The target is a tetratricopeptide repeat protein from Nostoc.

Target sequence: MAIRLTDTPKVPTLTAEDFFNQGLDKQKKGDLQGAITAYTEAIRLNPNFAPAYYNRGVVRTELGDKKGAITDLQQAADIFKQQGKIEDYQKALEIINQLQK

Starting nanobody, numbered sequentially rather than by an antibody scheme: QVQLQESGGGLVQPGGSLRLSCAASGSDFFLLKMGWYRQAPGKQRELVAAITGNVLKNYADSVKGRFTISRDNAKNTVYLQMNSLKPEDTAVYYCTASDFFLMNGYWGQGTQVTVSS

Predicted complex (target, then binder):
């Protein structure tokens, strides 16, 4: 009996957005380290995915990693500015300012 | 589609307290930022308080030390504890929330708070 490779279920290819949504779910459930891992994978798949940097920065703040949080929020701000998303750029700067006080 | 429902408004004497609640429905995703704006008659809508994630809180200078924002993620609900209320706190209070992934803003219908003798 031969087992054909085409008979195994295909594993769906996960996108940056899929990992971002996993991060949101983990963050809601209080799994902060899991959220960081998921947002990190979203960033690896799409290094211009500003929401992933933004949310990872918020989670890092909650974990006490102020320096890592500011780095992430600045990256999100830079991408939002490049994309012309001025309100989101300003939201990121507000949190950076709050963290530096 | 996210819908926000405020409650807890009413008439209170100066120095009194109220607790506003705002429940989000129509979504099972995390609302990263939730908050409260207010609008007094003839004035522009102004920020009162916002919370981003669970710990990043921002308050208008006029309410610092008197108002406290908090949230319950399991209920998708944000709260505003308002203490030491003054007549100048009289306004319609609006709940807000953001789905930051989609950059959408959501607003509630508002709840009246009246601080009067």
């Amino acid at each position: 009996m031969a087992i054909r490779l085409t008979d195994t279920p295909k594993v769906p290819t996960l996108t940056a957005e899929d990992f971002f949504n996993q991060g949101l779910d983990k963050q809601k459930k209080g799994d902060l380290q899991g959220a960081i891992t998921a947002y990190t994978e979203a960033i690896r798949l799409n290094p211009n995915f500003a929401p992933a940097y933004y949310n990872r920065g918020v989670v890092r703040t909650e974990l006490g990693d102020k320096k890592g949080a500011i780095t992430d929020l600045q990256q999100a701000a830079d991408i939002f500015k490049q994309q012309g998303k001025i309100e989101d750029y300003q939201k990121a700067l507000e949190i950076i300012n709050q963290l530096q006080k | 589609q996210v819908q926000l429902q405020e409650s807890g408004g009413g008439l209170v004497q100066p120095g009194g307290s109220l607790r506003l609640s705002c429940a989000a429905s129509g979504s099972d995703f995390f609302l990263l930022k939730m908050g409260w704006y207010r609008q007094a008659p003839g004035k522009q809508r102004e920020l009162v308080a916002a919370i981003t994630g669970n710990v990043l809180k921002n308050y208008a200078d006029s309410v610092k030390g008197r108002f406290t924002i908090s949230r319950d993620n399991a209920k998708n609900t944000v709260y505003l504890q308002m203490n030491s209320l003054k007549p100048e706190d009289t306004a319609v209070y609006y709940c807000t929330a953001s789905d930051f992934f989609l950059m959408n803003g959501y607003w509630g219908q508002g709840t009246q708070v009246t601080v009067s003798s």

All structures and binding outcomes described here were predicted by computation, and none was measured in an experiment.

## Design 1: F30W, S98D, G105K

In the nanobody's CDR1, Phe30 rested against target Leu24, Gln27 and Lys28. In CDR3, Ser98 grazed target Lys91, and Gly105 had no lasting contact. The design ranked far worse than the starting nanobody, which remained the working design. No reliable binding pose emerged, so the larger ring and the two new charges were all possible causes.

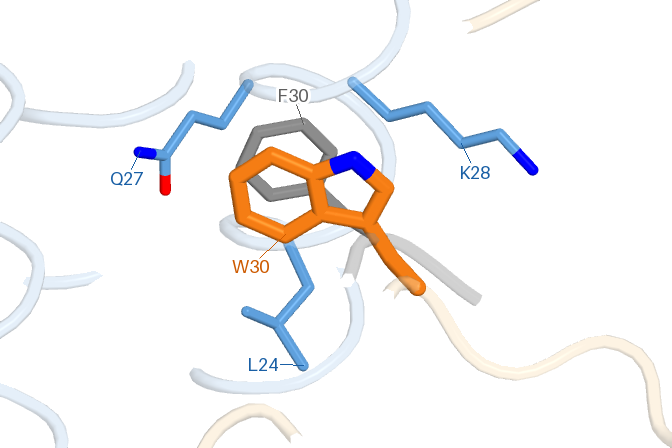
F30W is shown with the old side chain in gray, the new one in orange, and target Leu24, Gln27 and Lys28 in blue. Only one of the repeated predictions is pictured each time, with dashes for its possible hydrogen bonds; the text follows the consensus of the predictions, so the two can differ.

## Design 2: F30W, L32N, F100I

F30W was paired with mutations at Leu32, which touched target Tyr54 and Val58, and at CDR3's Phe100, which lay against target Tyr54, Phe80 and Asp88. Together they were predicted to impair binding severely. The new contacts could not be determined, but a polar amide at 32 and the loss of the ring at 100 may both have weakened packing around target Tyr54.

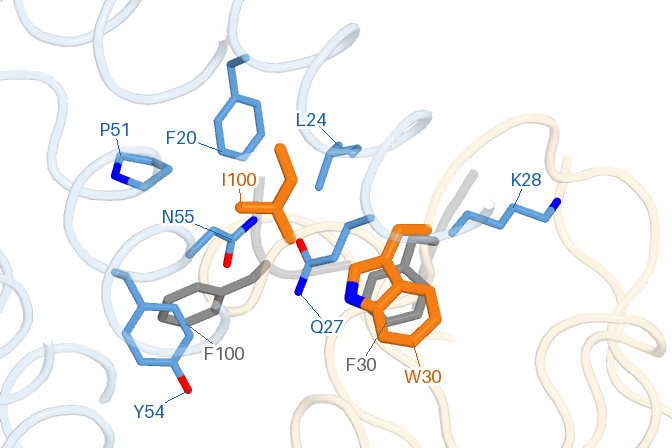
F100I and F30W are shown with target residues including Leu24, Gln27, Lys28 and Tyr54.

## Design 3: L56I, F100I, F101A

Leu56 in CDR2 contacted target Thr61 and Ile95. Phe100 sat on target Tyr54, Phe80 and Asp88, and its neighbor Phe101 met target Glu17, Phe20 and Phe49. This design was a much poorer predicted binder and could not be placed with confidence. Removing two adjacent aromatic rings plausibly took too much nonpolar surface from CDR3.

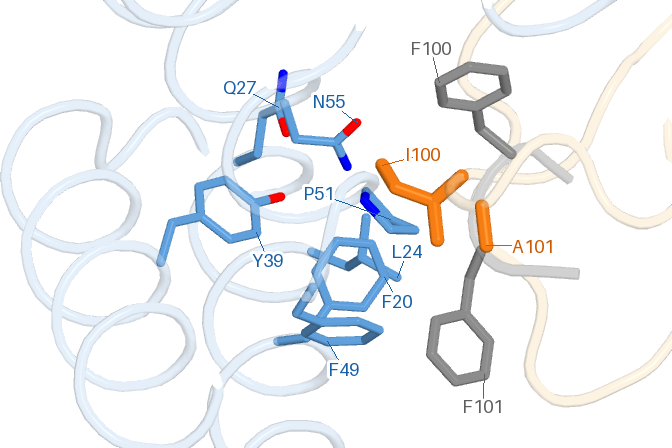
F100I and F101A are overlaid on the working design's pose near target Phe20, Phe49 and Pro51.

## Design 4: F30W, L56I

These mutations enlarged the ring facing target Leu24, Gln27 and Lys28, and moved the branch point of the side chain facing target Thr61 and Ile95. The pair ranked far worse and gave no dependable pose. Tryptophan was the more drastic change and may have been too bulky for its site, although it was not tested alone.

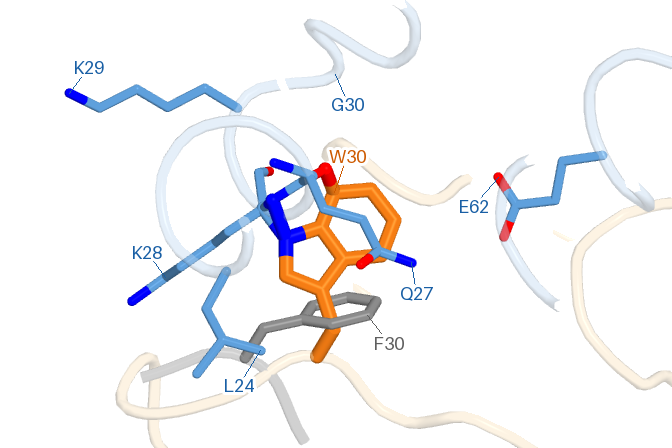
F30W is shown beside target residues including Leu24, Gln27 and Lys28.

## Design 5: F30E, K33S, F100I

The contacting rings of Phe30 and Phe100 were both replaced, as was CDR1's Lys33, which only brushed target Glu94. The mutations were predicted to destabilize the complex greatly, and its geometry was left uncertain. Burying a charge is costly, so glutamate may have been a poor substitute for a ring lying against target Leu24.

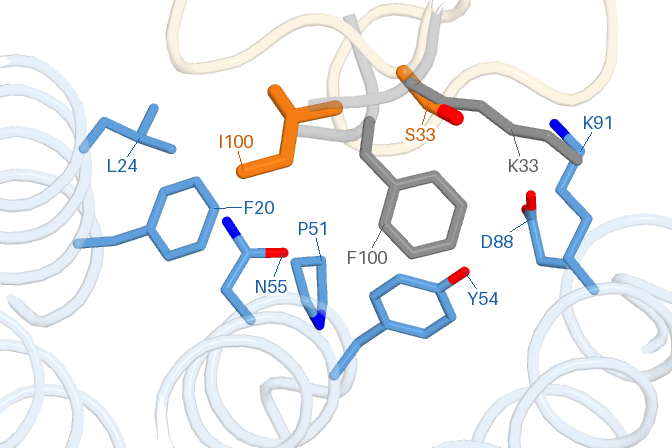
F100I and K33S are superimposed on the working design's pose near target Tyr54, Asp88 and Lys91.

## Design 6: N54S, L102G

Asn54 in CDR2 leaned on target Glu62 and hydrogen-bonded to it, in part through backbone atoms. Leu102 in CDR3 had no persistent partner. The design ranked about the same, and neither mutation was kept.

Ser54 preserved the hydrogen bonds without the packing, Gly102 stayed clear of the target, and binder Phe101 gained contact with target Pro51. A small polar residue seemed sufficient at 54, and the side chain at 102 appeared dispensable.

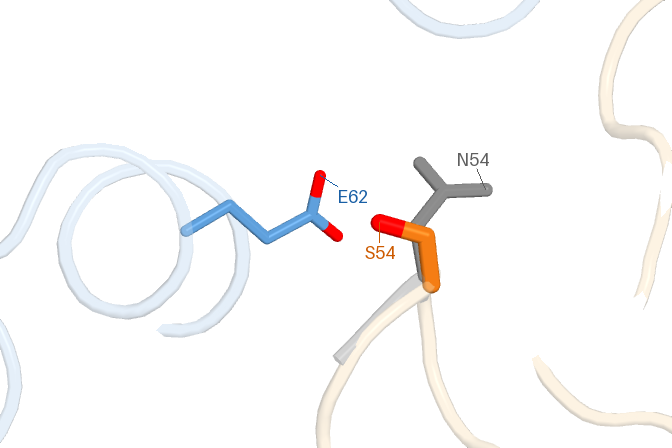
N54S is shown next to target Glu62.

## Design 7: N54Y, F100Y

Tyrosine replaced both Asn54, the partner of target Glu62, and Phe100, the ring against target Tyr54, Phe80 and Asp88. Predicted binding was sharply impaired, with no trustworthy pose to inspect. A large ring at 54 could have disturbed the hydrogen bonds, or the added hydroxyl at 100 could have been buried without a partner.

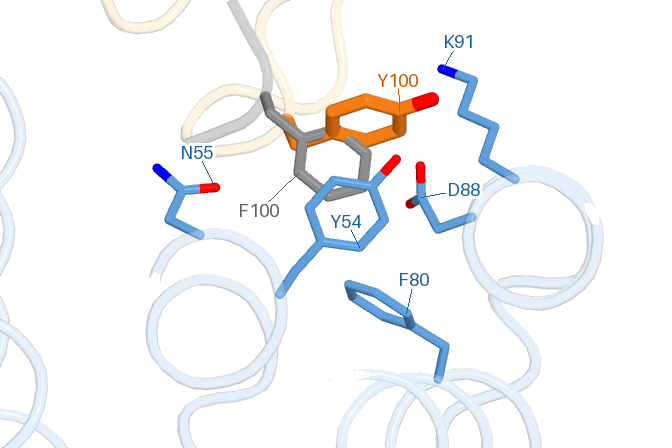
F100Y is overlaid on the working design's pose among target Tyr54, Phe80 and Asp88.

## Design 8: V55Y, F101I

Val55 in CDR2 touched target Glu62, while Phe101 reached target Glu17, Phe20 and Phe49. Mutating both produced a far poorer predicted binder whose interface could not be resolved. Tyrosine may have crowded a site suited to the compact valine, but its effect could not be separated from that of F101I.

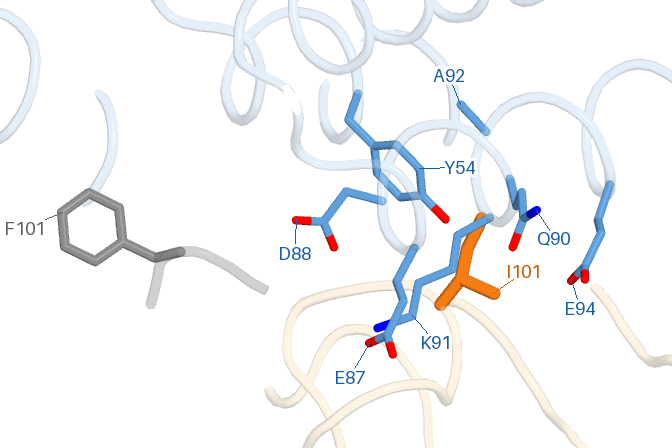
F101I is laid onto the working design's pose, with target Tyr54, Asp88 and Lys91 among the residues drawn.

## Design 9: L56I, K57T, M103S

Leu56 lay against target Thr61 and Ile95, Lys57 shared a backbone hydrogen bond with target Gln98, and CDR3's Met103 touched target Asp88. This combination was predicted to improve binding, and all three mutations entered the working design.

Ile56 kept leucine's partners and added target Val58, Thr57 retained the backbone bond, and Ser103 made no lasting contact. Binder Phe101 also lost touch with target Glu17. Isoleucine branches closer to the backbone than leucine and may have fitted this helical surface more closely, though the gain belonged to the three mutations as a group. Its acceptance here suggested that F30W had been the problem in design 4.

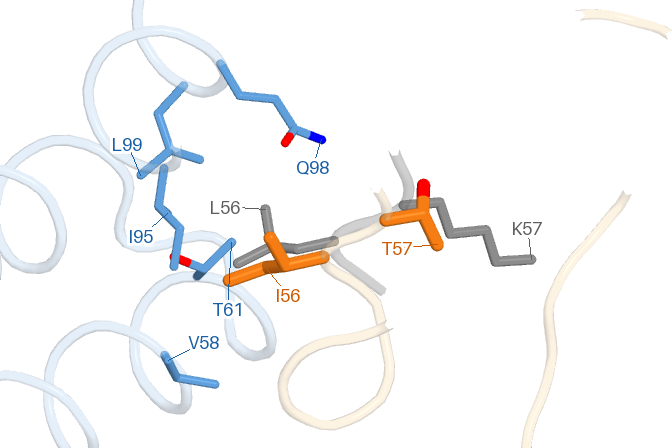
L56I and K57T are shown with target Val58, Thr61, Ile95, Gln98 and Leu99.

## Design 10: F30L, N54K, V55R

Leucine replaced the ring on target Leu24, Gln27 and Lys28, and positive charges replaced Asn54 and Val55 beside target Glu62. The result ranked far below the new working design, and no convincing pose was found. Although lysine and arginine can pair with glutamate, they may have been too long for this close contact, or losing Phe30 may have outweighed any attraction.

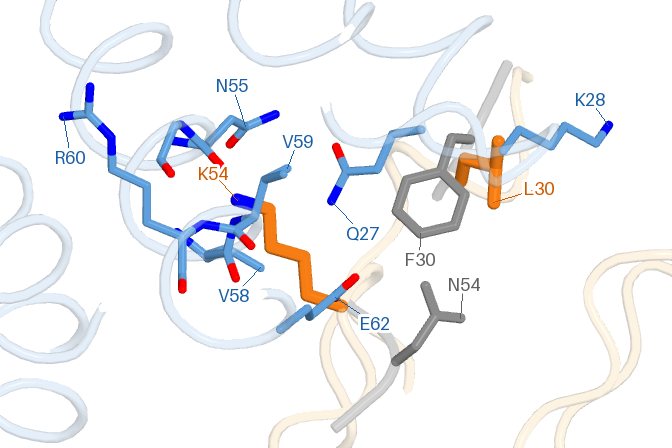
F30L and N54K are overlaid on the working design's pose near target Gln27, Lys28 and Glu62.

## Design 11: K33S, I56F, F101V

In the working design, Lys33 skimmed target Lys91, Ile56 nestled against target Val58, Thr61 and Ile95, and Phe101 met target Phe20 and Phe49. Changing all three was predicted to destabilize the complex substantially. The new contacts were uncertain, but a rigid ring at 56 might have overfilled a space that accommodated leucine and isoleucine.

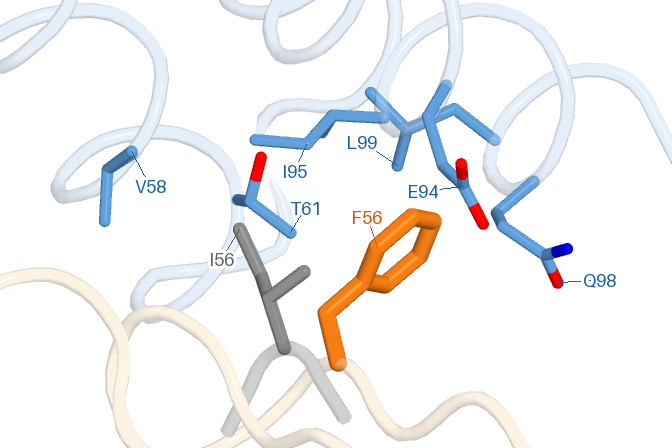
I56F is shown among target residues including Val58, Thr61 and Ile95.

## Design 12: F30W, F100I

Phe30 still faced target Leu24, Gln27 and Lys28, and Phe100 now touched target Pro51 as well as Tyr54, Phe80 and Asp88. The double mutant was a much poorer predicted binder, without a well-defined pose. It echoed design 2 while leaving Leu32 intact, which suggested that at least one of these phenylalanines was needed for its particular shape.

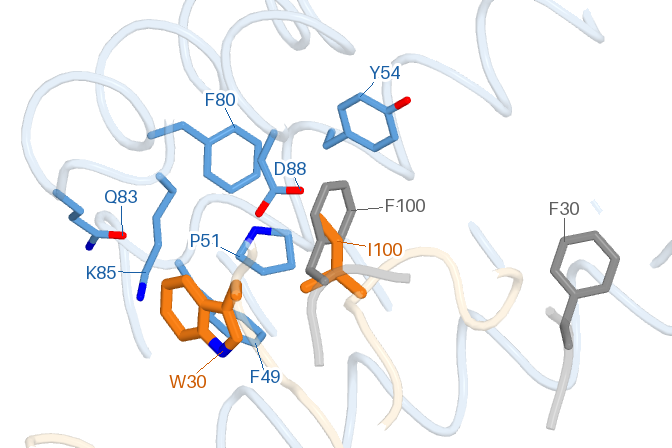
F100I and F30W are shown with target residues including Pro51, Tyr54, Phe80 and Asp88.

## Design 13: D28Y, F101I

Asp28 in CDR1 shared a backbone hydrogen bond with target Lys28, and Phe101 rested on target Phe20 and Phe49. The design ranked far worse and could not be positioned reliably. Tyrosine may have shifted the loop or removed a helpful charge near the target's lysine. F101I, also present in design 8, was another possible cause.

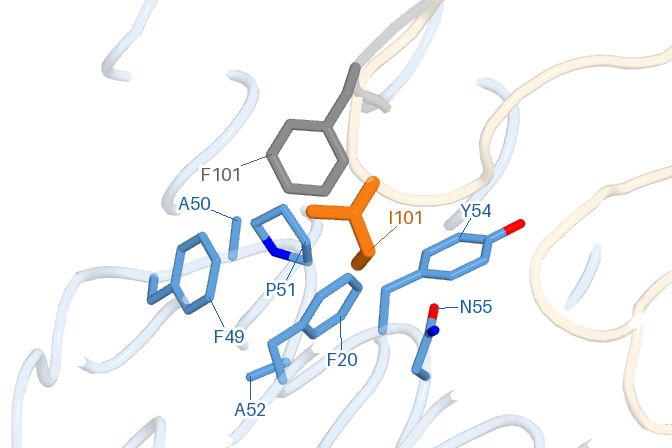
F101I is superimposed on the working design's pose beside target Phe20, Phe49 and Pro51.

## Design 14: T52E, S98R

Long, charged side chains replaced CDR2's Thr52, which sat against target Val58, and Ser98, which lightly touched target Lys91. They were predicted to impair binding heavily, and no clear pose remained. Glutamate may have been ill suited to the nonpolar valine, while arginine may have been repelled by the lysine.

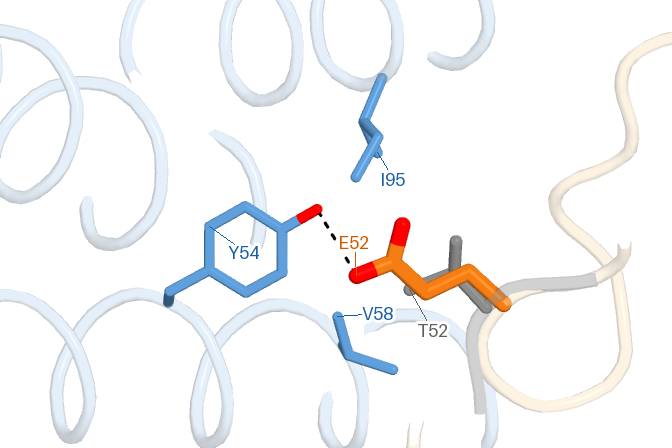
T52E is shown with target Tyr54, Val58 and Ile95.

## Design 15: F29M, V55L

Phe29 in CDR1 made only glancing contact with target Asn21, and Val55 leaned on target Glu62. Both replacements were hydrophobic. The design ranked far worse, with no credible pose, and the modest original contacts did not explain so large a loss.

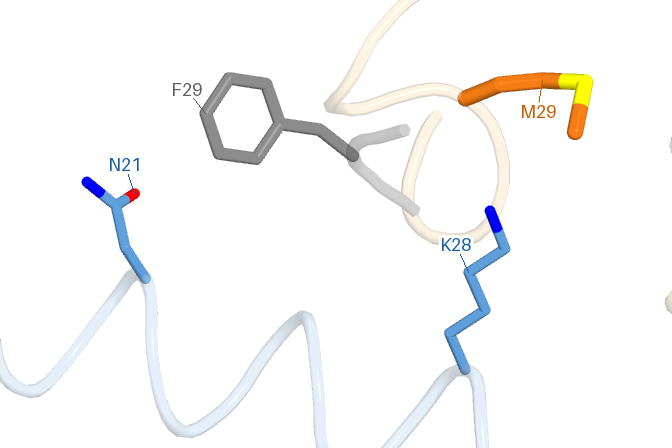
F29M is overlaid on the working design's pose near target Asn21 and Lys28.

## Design 16: L32I, F101M

Leu32 at this stage contacted target Tyr54 and Asn55, while Phe101 lay against target Phe20 and Phe49. The pair gave a far better predicted binder, which became the working design.

Ile32 kept both partners and also reached target Val58, whereas Met101 had no stable contact. Elsewhere, binder Thr52 gained packing against target Tyr54, and binder Asn54 lost a hydrogen bond to target Glu62 but kept the backbone one. Isoleucine may have fitted the nonpolar patch better, or releasing the ring at 101 may have let the nanobody settle more favorably. Neither mutation was tested alone.

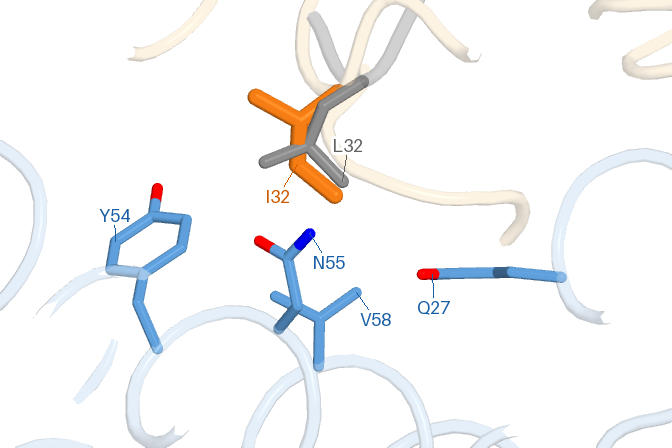
L32I is shown with target Gln27, Tyr54, Asn55 and Val58.

## Design 17: I32M, N54Y, V55Q

Ile32 covered target Tyr54, Asn55 and Val58, and the binder's Asn54 and Val55 both engaged target Glu62. Replacing them was predicted to destabilize the complex markedly, and the new contacts could not be assigned. Flexible methionine may have fitted less snugly than isoleucine, and tyrosine at 54, as in design 7, may have crowded CDR2.

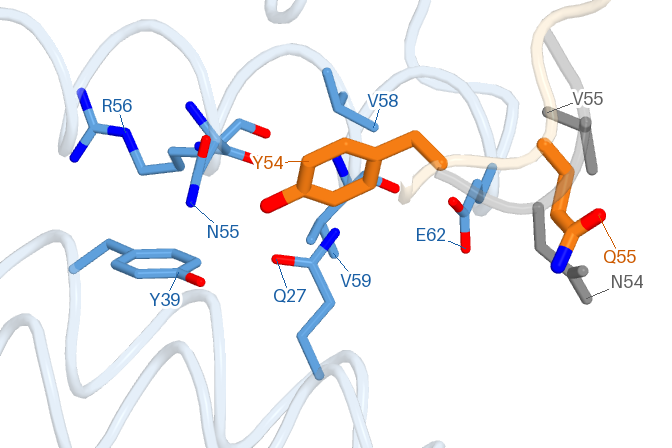
N54Y and V55Q are laid onto the working design's pose near target Val58, Val59 and Glu62.

## Design 18: K33S, F100I, M101A

Lys33 just reached target Lys91, Met101 had no regular partner, and Phe100 was seated against target Pro51, Tyr54, Phe80 and Asp88. The design ranked far worse, leaving the working design unchanged. No reliable pose was obtained, but F100I was the likeliest cause because it altered the only extensive contact among the three.

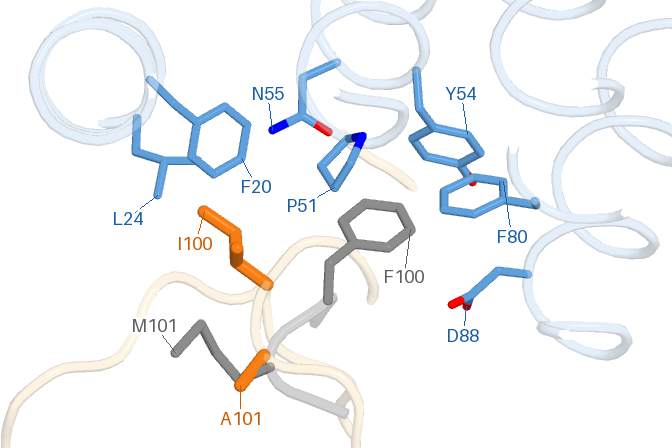
F100I and M101A are overlaid on the working design's pose with target Pro51, Tyr54, Phe80 and Asp88.

## What the target asked of a binder

Design 16 was the best overall. It carried L32I, L56I, K57T, F101M and M103S, ranked far better than the starting nanobody, and had a confidently predicted interface.

Final sequence: QVQLQESGGGLVQPGGSLRLSCAASGSDFFLIKMGWYRQAPGKQRELVAAITGNVITNYADSVKGRFTISRDNAKNTVYLQMNSLKPEDTAVYYCTASDFMLSNGYWGQGTQVTVSS

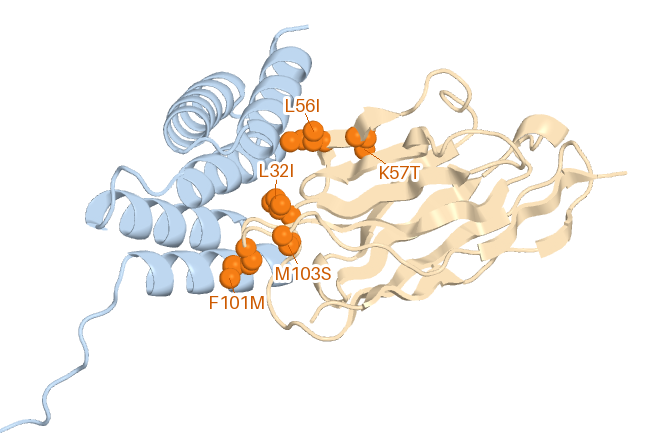
The final complex is shown with the target in pale blue, the nanobody in pale orange and the mutated side chains as orange spheres.

The predictions favored keeping two phenylalanines against the target's helices: Phe30 on target Leu24, Gln27 and Lys28, and Phe100 on target Pro51, Tyr54, Phe80 and Asp88. Every design that changed either ranked far worse, although each also carried other mutations. Compact, branched side chains, namely Ile32, Thr52 and Ile56, were favored over the largely nonpolar patch formed by target Tyr54, Val58 and Ile95.

Backbone hydrogen bonds supported this packing, linking binder Asp28 and Ala74 to target Lys28, binder Asn54 to target Glu62, and binder Thr57 to target Gln98. Binder Phe29 and Asn73 added contacts with target Leu24 and Lys28, respectively. Beside target Glu62, the predictions favored a small polar residue at 54 and valine at 55. Positions 101 to 103 needed no steady contact, though methionine was the only replacement at 101 seen in an improved design.

The predictions weighed against combinations that put large rings at 54 to 56, introduced charges at 30, 52, 54, 55 or 98, or altered Phe30 or Phe100. They favored those that preserved both rings and the backbone bonds while subtly reshaping the hydrophobic side chains around target Val58.